# Shaping an antibody Fv against 3-hydroxyacyl-CoA dehydrogenase

The target is 3-hydroxyacyl-CoA dehydrogenase from Curtobacterium, or possibly one domain of it.

Target sequence: MAEQARRVGDVAGRVEPPRLTVVPPPNDVEETARALGLCVAEILTGAREVDSIARWITDEVHRHLQQRAAIASRSRQLGGRSRARALLRVGSVIVCRPADGVAEATVIVHTRSHARAVAMRLEERQGRWRATAVGVL

Starting Fv, numbered sequentially along each chain: VH: EVKLEESGGGLVQPGGSMKLSCVASGITFSDYFMSWVRQSPEKGLEWVAEILSKAKSYATHYAASVKGRFTISRDDSKSSVYLQMNNLRPEDTGIYYCTTEKYDEDYFLYWGQGTSLTVSS VL: DIVLTQSPASLAVSLGQRATISCRASESANEFETYNMNWFQQRPGQPPKLLIYATSNLASGVPARFSGSGSGTDFSLNIHPMEEDDTAMYFCQQDGLDSITFGGGTKLEIK

Predicted structure:
């Protein structure tokens, strides 16, 4: 549940080597990726509206997530289920930096029965990181 | 030159209603997110509401203290944003600022001079 | 909501010296949070003016004697050297996923 996933994610995401060259970015892209990964998973379960993260995603990602959320909502209604709050926990977060101002992240989000990967590309503009692509595996 | 001008403030009794307006010039208004921020001696600066750009489907968000009582709206053809305030309370008293940000630029970069609202018997 | 606690509430600094204003962000009820920390200056009778965005970036037209920094939930605004025009209220502000909140303000004046 959340404790197991958080411990793995926290260790991977919080520990930096004692290297002296910590780049002082205006914000922490790993924390942003972790938070957005959870938000995306919540959107797909119906627990969160896409619009709540509109300032953190591009217009293209916004349209993509709206389409994914509508499909997920239709499936829940056709299955006859009322929306029950899914219990979501972030597991590991893997971030790489292929270029300056660009990050690629994979956030593992656990449900009660399985795990899903949320992949995202983030780009920084004027100190603000935003998701420019999002995929759910 | 960017200019924001608020209007519509005044004196109102508790439980009453008031509508604020803000007219913008010097920007491509439809590209901007618009917000209302209020200021009082008791609570300082307090974000009230926002309405996003056309590209973000005009999504709206509200502070918990005003949700259900206040409605933000905009009219891009008039370069205007509005705040409809219902069921007003004494704690809504303050100076109301209209402010902007653009999706990929500075946060709350442009501010109006503010319009004063007093909610009192 | 993230509560921002500024300190000190009031500060007097001699011309040419360094002024340091602190802002501490509370932890939210959400297990994971992300936000950008900004700083505003408000001179008497004027609306707030953006100084620093996303922790350390100077807003357009803001002099280099202003700087911002942060680590964890602790953030600072520095003014060096202090000038007469810097007499104002200063507010930190966070722009997060779930909320937008301001600090209580710090009054800065010439000693």
């Amino acid at each position: 549940m959340a404790e197991q996933a958080r411990r793995v994610g926290d260790v991977a995401g919080r520990v930096e080597p004692p290297r002296l060259t910590v780049v002082p970015p205006p914000n922490d892209v790993e924390e942003t990726a972790r938070a957005l990964g959870l938000c995306v998973a919540e959107i797909l379960t119906g627990a969160r509206e896409v619009d709540s993260i509109a300032r953190w995603i591009t217009d293209e990602v916004h349209r993509h997530l709206q389409q994914r959320a509508a499909i997920a909502s239709r499936s829940r209604q056709l299955g006859g289920r009322s929306r029950a709050r899914a219990l979501l926990r972030v597991g590991s977060v893997i971030v790489c930096r292929p270029a300056d101002g660009v990050a690629e992240a994979t956030v593992i989000v656990h449900t009660r029965s399985h795990a899903r990967a949320v992949a995202m590309r983030l780009e920084e503009r004027q100190g603000r990181w935003r998701a420019t692509a999002v995929g759910v595996l | 030159e960017v200019k924001l001008e608020e209007s519509g403030g005044g004196l109102v009794q508790p439980g009453g209603s008031m509508k604020l307006s803000c007219v913008a010039s010097g920007i491509t208004f439809s590209d901007y997110f618009m917000s209302w921020v209020r200021q009082s001696p008791e609570k300082g600066l307090e974000w009230v509401a926002e309405i996003l750009s056309k590209a973000k489907s005009y999504a709206t968000h509200y502070a918990a203290s005003v949700k259900g009582r206040f409605t933000i709206s905009r009219d891009d053809s008039k370069s205007s944003v509005y705040l409809q305030m219902n069921n007003l309370r004494p704690e809504d008293t303050g100076i109301y600022y209209c402010t902007t940000e653009k999706y990929d630029e500075d946060y709350f970069l442009y501010w109006g001079q503010g319009t004063s609202l007093t909610v009192s018997s | 909501d993230i509560v921002l606690t500024q300190s000190p509430a009031s500060l007097a600094v001699s011309l040419g010296q360094r002024a340091t204003i602190s802002c501490r962000a509370s932890e939210s009820a959400n297990e994971f949070e992300t936000y950008n920390m900004n700083w505003f200056q408000q001179r008497p009778g004027q609306p707030p003016k953006l100084l620093i965005y996303a922790t350390s970036n100077l807003a357009s037209g803001v002099p280099a004697r202003f700087s911002g920094s942060g680590s964890g939930t602790d953030f600072s605004l520095n003014i060096h050297p202090m000038e007469e025009d810097d007499t104002a209220m200063y507010f930190c502000q966070q722009d997060g996923l779930d909320s937008i909140t301001f600090g209580g303000g710090t009054k800065l004046e010439i000693k």

All structures and binding outcomes here come from computation, and none has been measured.

## CDR-L2 and the heavy-chain loops

Should H:S53→N/H:L109→R/L:T55→A be considered a downgrade from the template, the best design so far? (H: and L: mark the heavy and light chains; target residues have no prefix.) None of the three original residues touches the target consistently.

Yes, a large predicted downgrade. The mutant has no reliable bound position, and the contacts do not explain why. The starting design remains the template.

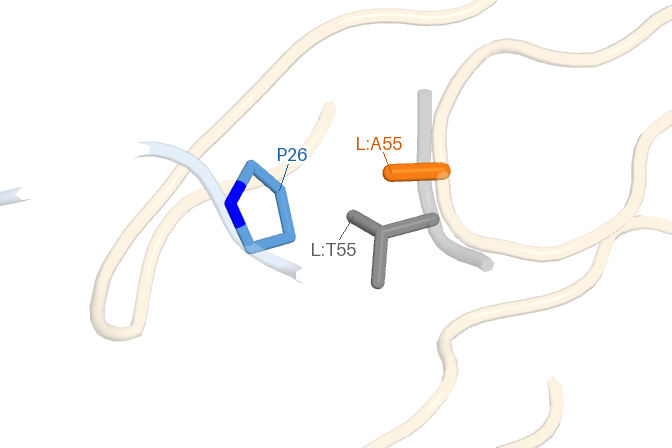
L:T55→A beside P26, with the old side chain in gray, the new one in orange and the target in blue. In every panel, a dashed line is a polar contact in that particular model; some don't hold up in repeat predictions, and the text doesn't count them.

With only L:T55→I, at that same noncontacting CDR-L2 position, does the binder hold the target any differently?

Yes, its predicted hold is far weaker, and no trustworthy complex emerges. There is no lost contact to blame, so the cause is unclear.

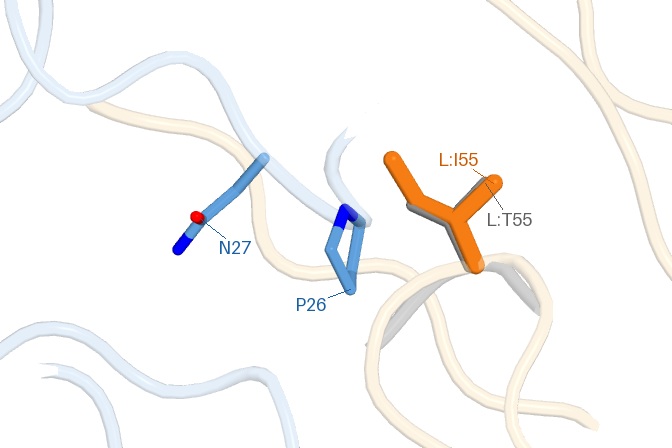
L:T55→I near P26 and N27, overlaid on the template's pose.

In CDR-H1, H:F33 lies against R55. Is the H:F33→E mutant a stronger binder than the template?

No, it is predicted to be much weaker and cannot be placed with confidence. Glutamate complements arginine's charge, but this spot probably needs the broad aromatic face against which an arginine can rest.

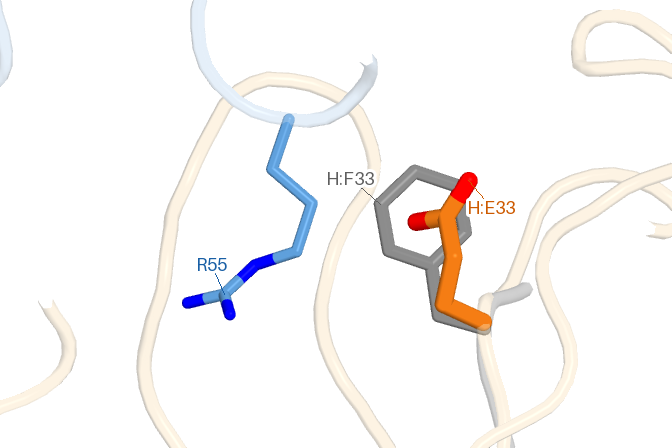
H:F33→E near R55, overlaid on the template's pose.

H:L52, in CDR-H2, only grazes A54. Is H:L52→V a gain-of-affinity substitution?

No, predicted affinity drops sharply, and the binding mode becomes uncertain. So faint a contact explains little; the leucine may instead support the shape of its loop.

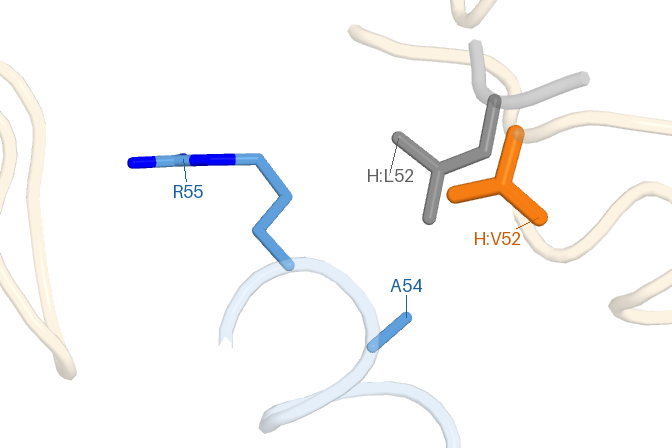
H:L52→V beside A54 and R55.

Is H:K102→R/H:Y107→F/L:D95→Y a step down from the template? In CDR-H3, H:K102 has no lasting contact and H:Y107 leans on R128, while L:D95 in CDR-L3 forms a salt bridge with R55.

Yes, a steep predicted step down, with no dependable pose. Removing an acid that pairs with R55 is a plausible cause, though the other substitutions cannot be cleared.

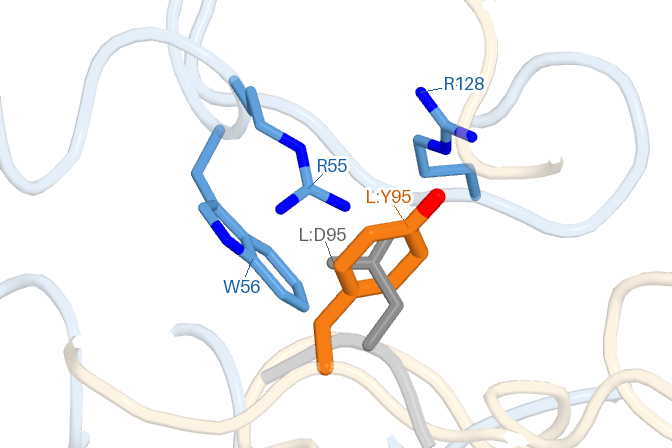
L:D95→Y near R55, W56 and R128, overlaid on the template's pose.

Does H:L52→R/H:A55→L/L:Y35→V alter the binder's grip? The original residues just brush A54, D59 and W56, respectively.

Yes, the modelled grip is far poorer, and the docking is unresolved. Larger side chains might crowd CDR-H2, but since even valine fares badly at H:52, losing the leucine could be enough.

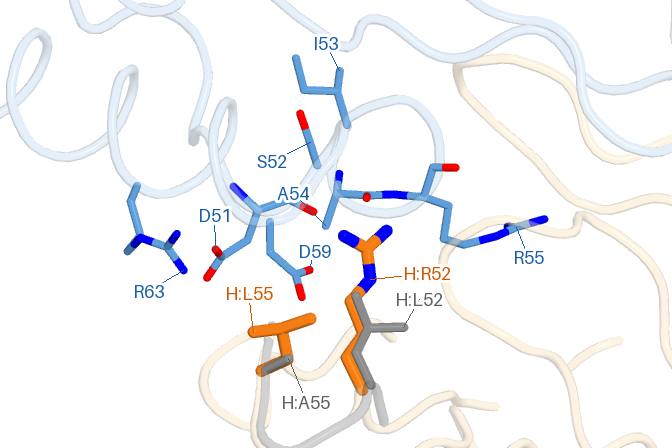
H:L52→R/H:A55→L near D51, A54, R55 and D59, overlaid on the template's pose.

Does H:L52→D/L:Y35→H, replacing the same light contacts with A54 and W56, make a stronger binder?

No, a far weaker one is expected, again without a credible bound arrangement. This fits a structural role for H:L52, although L:H35 may share the blame. The template is still the starting design.

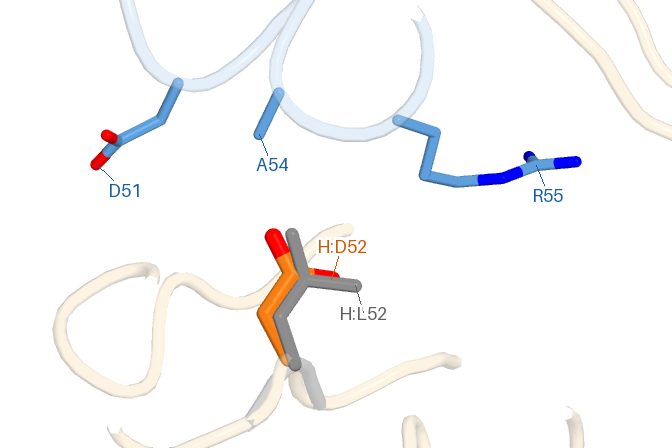
H:L52→D near D51, A54 and R55, overlaid on the template's pose.

## CDR-L1 and its neighbors

In CDR-L1, L:T34 hydrogen-bonds to T32 and rests against T32 and W56. Does L:T34→I bring a gain in affinity?

Yes, predicted affinity improves, and this mutant becomes the template. Isoleucine gives up the hydrogen bond but fits against E31, T32, A35 and W56. Covering more of this helix with a nonpolar side chain apparently outweighs the lost bond. Elsewhere, H:A55 and H:K56 settle against D59, while L:L97 leaves A35.

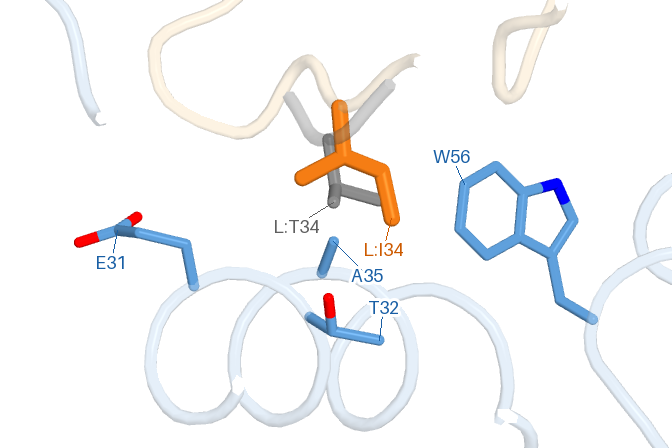
L:T34→I among E31, T32, A35 and W56.

Should H:K56→D/H:E101→R/L:N36→Y count as a downgrade? H:K56 bonds to the A54 backbone, touches H62 and forms a salt bridge with D59. H:E101 pairs with R55, and L:N36 lies against R128.

Yes, a severe one by prediction, leaving no convincing complex. The two charge reversals would put acid near D59 and base near R55, so repulsion is likely, though no substitution is tested alone.

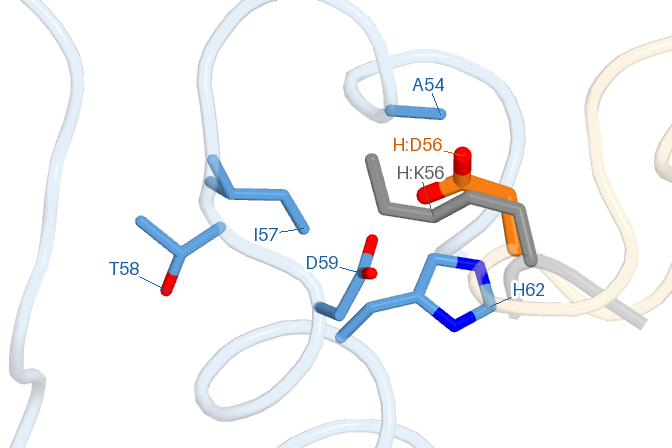
H:K56→D near A54, I57, D59 and H62, overlaid on the template's pose.

In this template, L:T55 skims P26 and N27. If we swap in L:T55→H, does the hold change?

Not really; the computed hold is about the same, and the template stays. Histidine skims the same two residues. Its acceptance argues against bulk alone as the trouble with isoleucine, although that was tried on a different template.

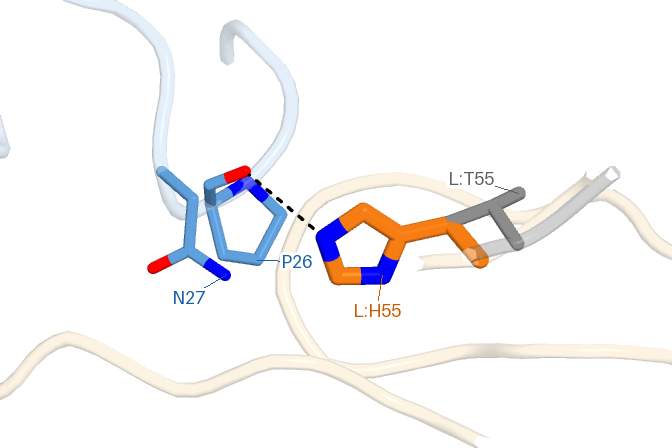
L:T55→H beside P26 and N27.

## CDR-H3 and the light-chain contacts

Is H:S57→N/H:Y103→F/H:Y107→R a stronger binder? H:S57 hardly reaches Q66. H:Y103 rests on T58 and R130, with a backbone hydrogen bond to R130, and H:Y107 now only grazes Q126 and R128.

Yes, it is predicted to be stronger, and all three substitutions carry forward. H:F103 keeps the tyrosine's contacts and adds I57, while H:N57 lightly touches H62 and Q66. H:R107 lies against R55 despite their like charges. The H:E105 backbone gains a bond to R128, as L:D95 loses its salt bridge there. Added nonpolar contact may help, but the credit cannot be divided.

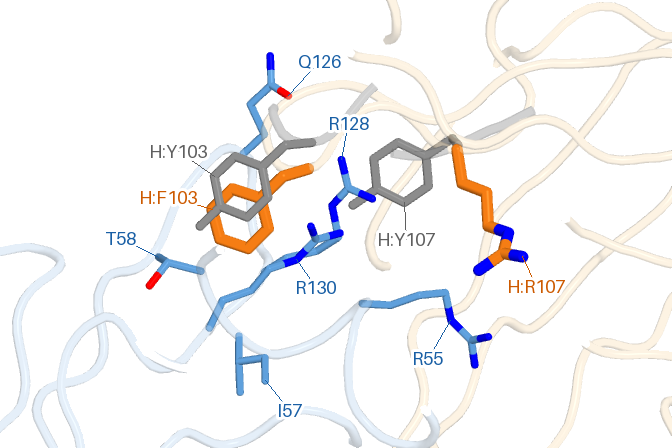
H:Y103→F/H:Y107→R with R55, I57, T58, Q126, R128 and R130.

Does H:L52→Y/L:I34→L raise affinity? H:L52 sits at the fringe of D51 and A54, and L:I34 contacts E31, T32, A35 and W56.

No, it greatly reduces predicted affinity. H:Y52 meets D51 and A54 and bonds to the D51 backbone, while L:L34 trades E31 for N27. L:Y35 gains a backbone bond to N27 but leaves P26. The new contacts evidently do not compensate, perhaps because CDR-H2 is disturbed or leucine fits the helix less well.

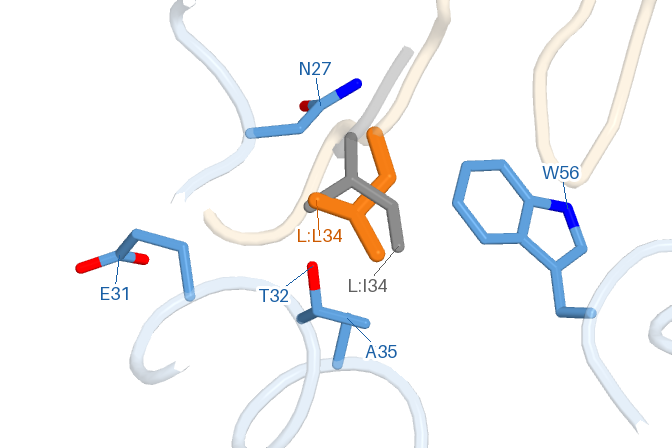
L:I34→L among N27, E31, T32, A35 and W56.

In CDR-L3, L:L97 nestles against C39. Is L:L97→Q a downgrade?

Yes, a major predicted downgrade, with no well-defined pose. The surroundings are largely nonpolar, so glutamine's amide would probably be shielded from water without finding a hydrogen-bond partner.

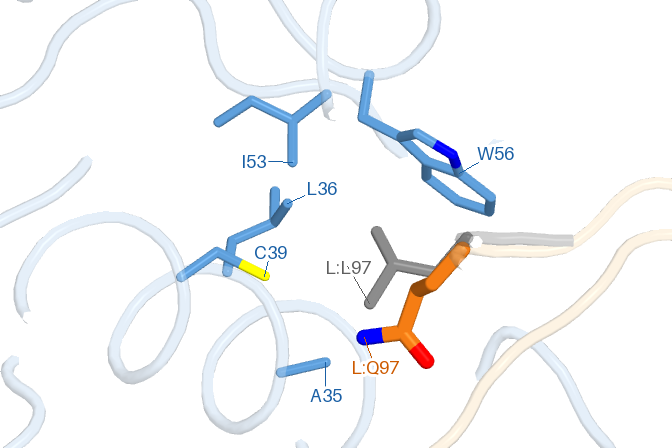
L:L97→Q near A35, L36, C39, I53 and W56, overlaid on the template's pose.

H:R107 sits against the similarly charged R55, and the framework residue L:Y53 rests on Q126. Does H:R107→Y/L:Y53→N change how the binder holds on?

Yes, it is predicted to hold far better, and it becomes the template. The restored H:Y107 contacts R55, R128 and R130, and hydrogen-bonds to R130 and the R55 backbone. L:N53 bonds to R128 and the Q126 backbone. L:N38 also bonds to R128, H:F33 reaches A54, and L:Y35 pairs backbones with P26, though H:E105 loses its bond to R128. Relieved repulsion and a richer polar network probably both contribute.

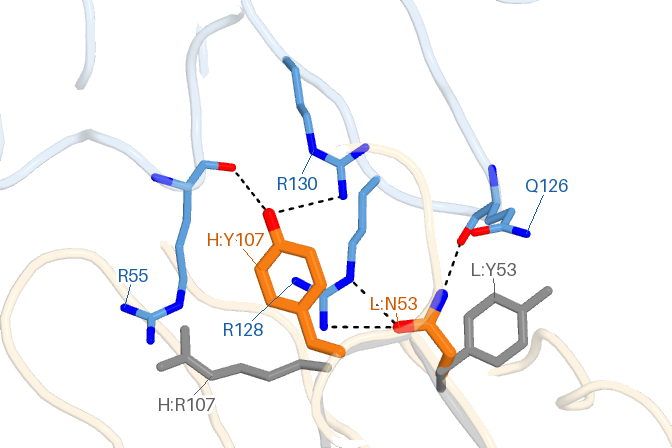
H:R107→Y/L:Y53→N with R55, Q126, R128 and R130.

H:E105, in CDR-H3, has only glancing contact with Q126 and R130. Is H:E105→H a stronger binder?

No, it is predicted to be equivalent and is not kept. Histidine merely brushes R125, Q126 and R130, suggesting that this side chain contributes little.

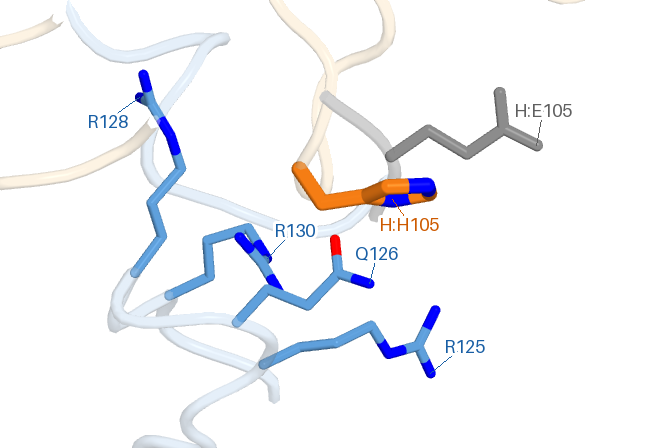
H:E105→H beside R125, Q126, R128 and R130.

Is L:I34→P/L:N53→Y a gain-of-affinity pair? L:I34 now spans P26, E31, T32, A35 and W56, while L:N53 bonds to R128 and the Q126 backbone.

No, predicted affinity falls steeply. Proline loses P26 and E31, and L:Y53 rests on Q126 without either hydrogen bond. L:F32 leaves R34 and A35, and H:F33 leaves A54, although L:D95 gains a salt bridge with R55. Both substitutions remove contacts, so either or both may be responsible.

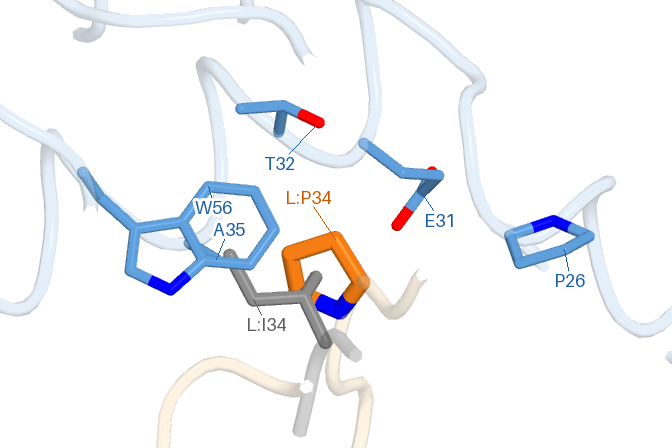
L:I34→P among P26, E31, T32, A35 and W56.

## The whole interface

The best design carries H:S57→N/H:Y103→F/L:T34→I/L:Y53→N, with H:107 back to tyrosine. It is predicted to bind far better than the start, with a confidently modelled interface.

Final Fv: VH: EVKLEESGGGLVQPGGSMKLSCVASGITFSDYFMSWVRQSPEKGLEWVAEILSKAKNYATHYAASVKGRFTISRDDSKSSVYLQMNNLRPEDTGIYYCTTEKFDEDYFLYWGQGTSLTVSS VL: DIVLTQSPASLAVSLGQRATISCRASESANEFEIYNMNWFQQRPGQPPKLLINATSNLASGVPARFSGSGSGTDFSLNIHPMEEDDTAMYFCQQDGLDSITFGGGTKLEIK

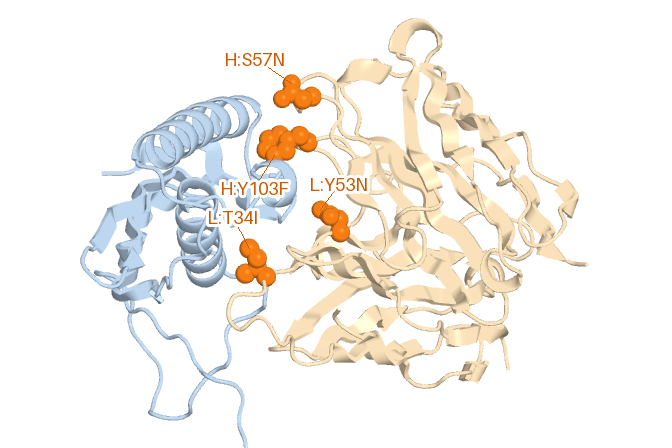
The final complex, with the target pale blue, the binder pale orange and side chains that differ from the start as orange spheres.

Around R55, the predictions favor aromatic faces at H:F33 and H:Y107 and acids at H:E50 and H:E101. The nearby D59 is matched by the positive H:K56, and H:F103 covers T58 and R130.

On the helix from E31 to C39, they favor nonpolar side chains: L:F32, L:I34 and L:L97. Around Q126 and R128, they favor small hydrogen-bonding amides at L:N53 and L:N38, with L:D95 supplying a countercharge. Several of these preferences rest on modelled contacts or combined substitutions alone.

The predictions argue against reversing paired charges, replacing H:F33 with an acid, or making L:97 polar. Even faint contacts call for care: every mutant that replaces H:L52 fares far worse, and L:55 accepts histidine on one template but not isoleucine on another.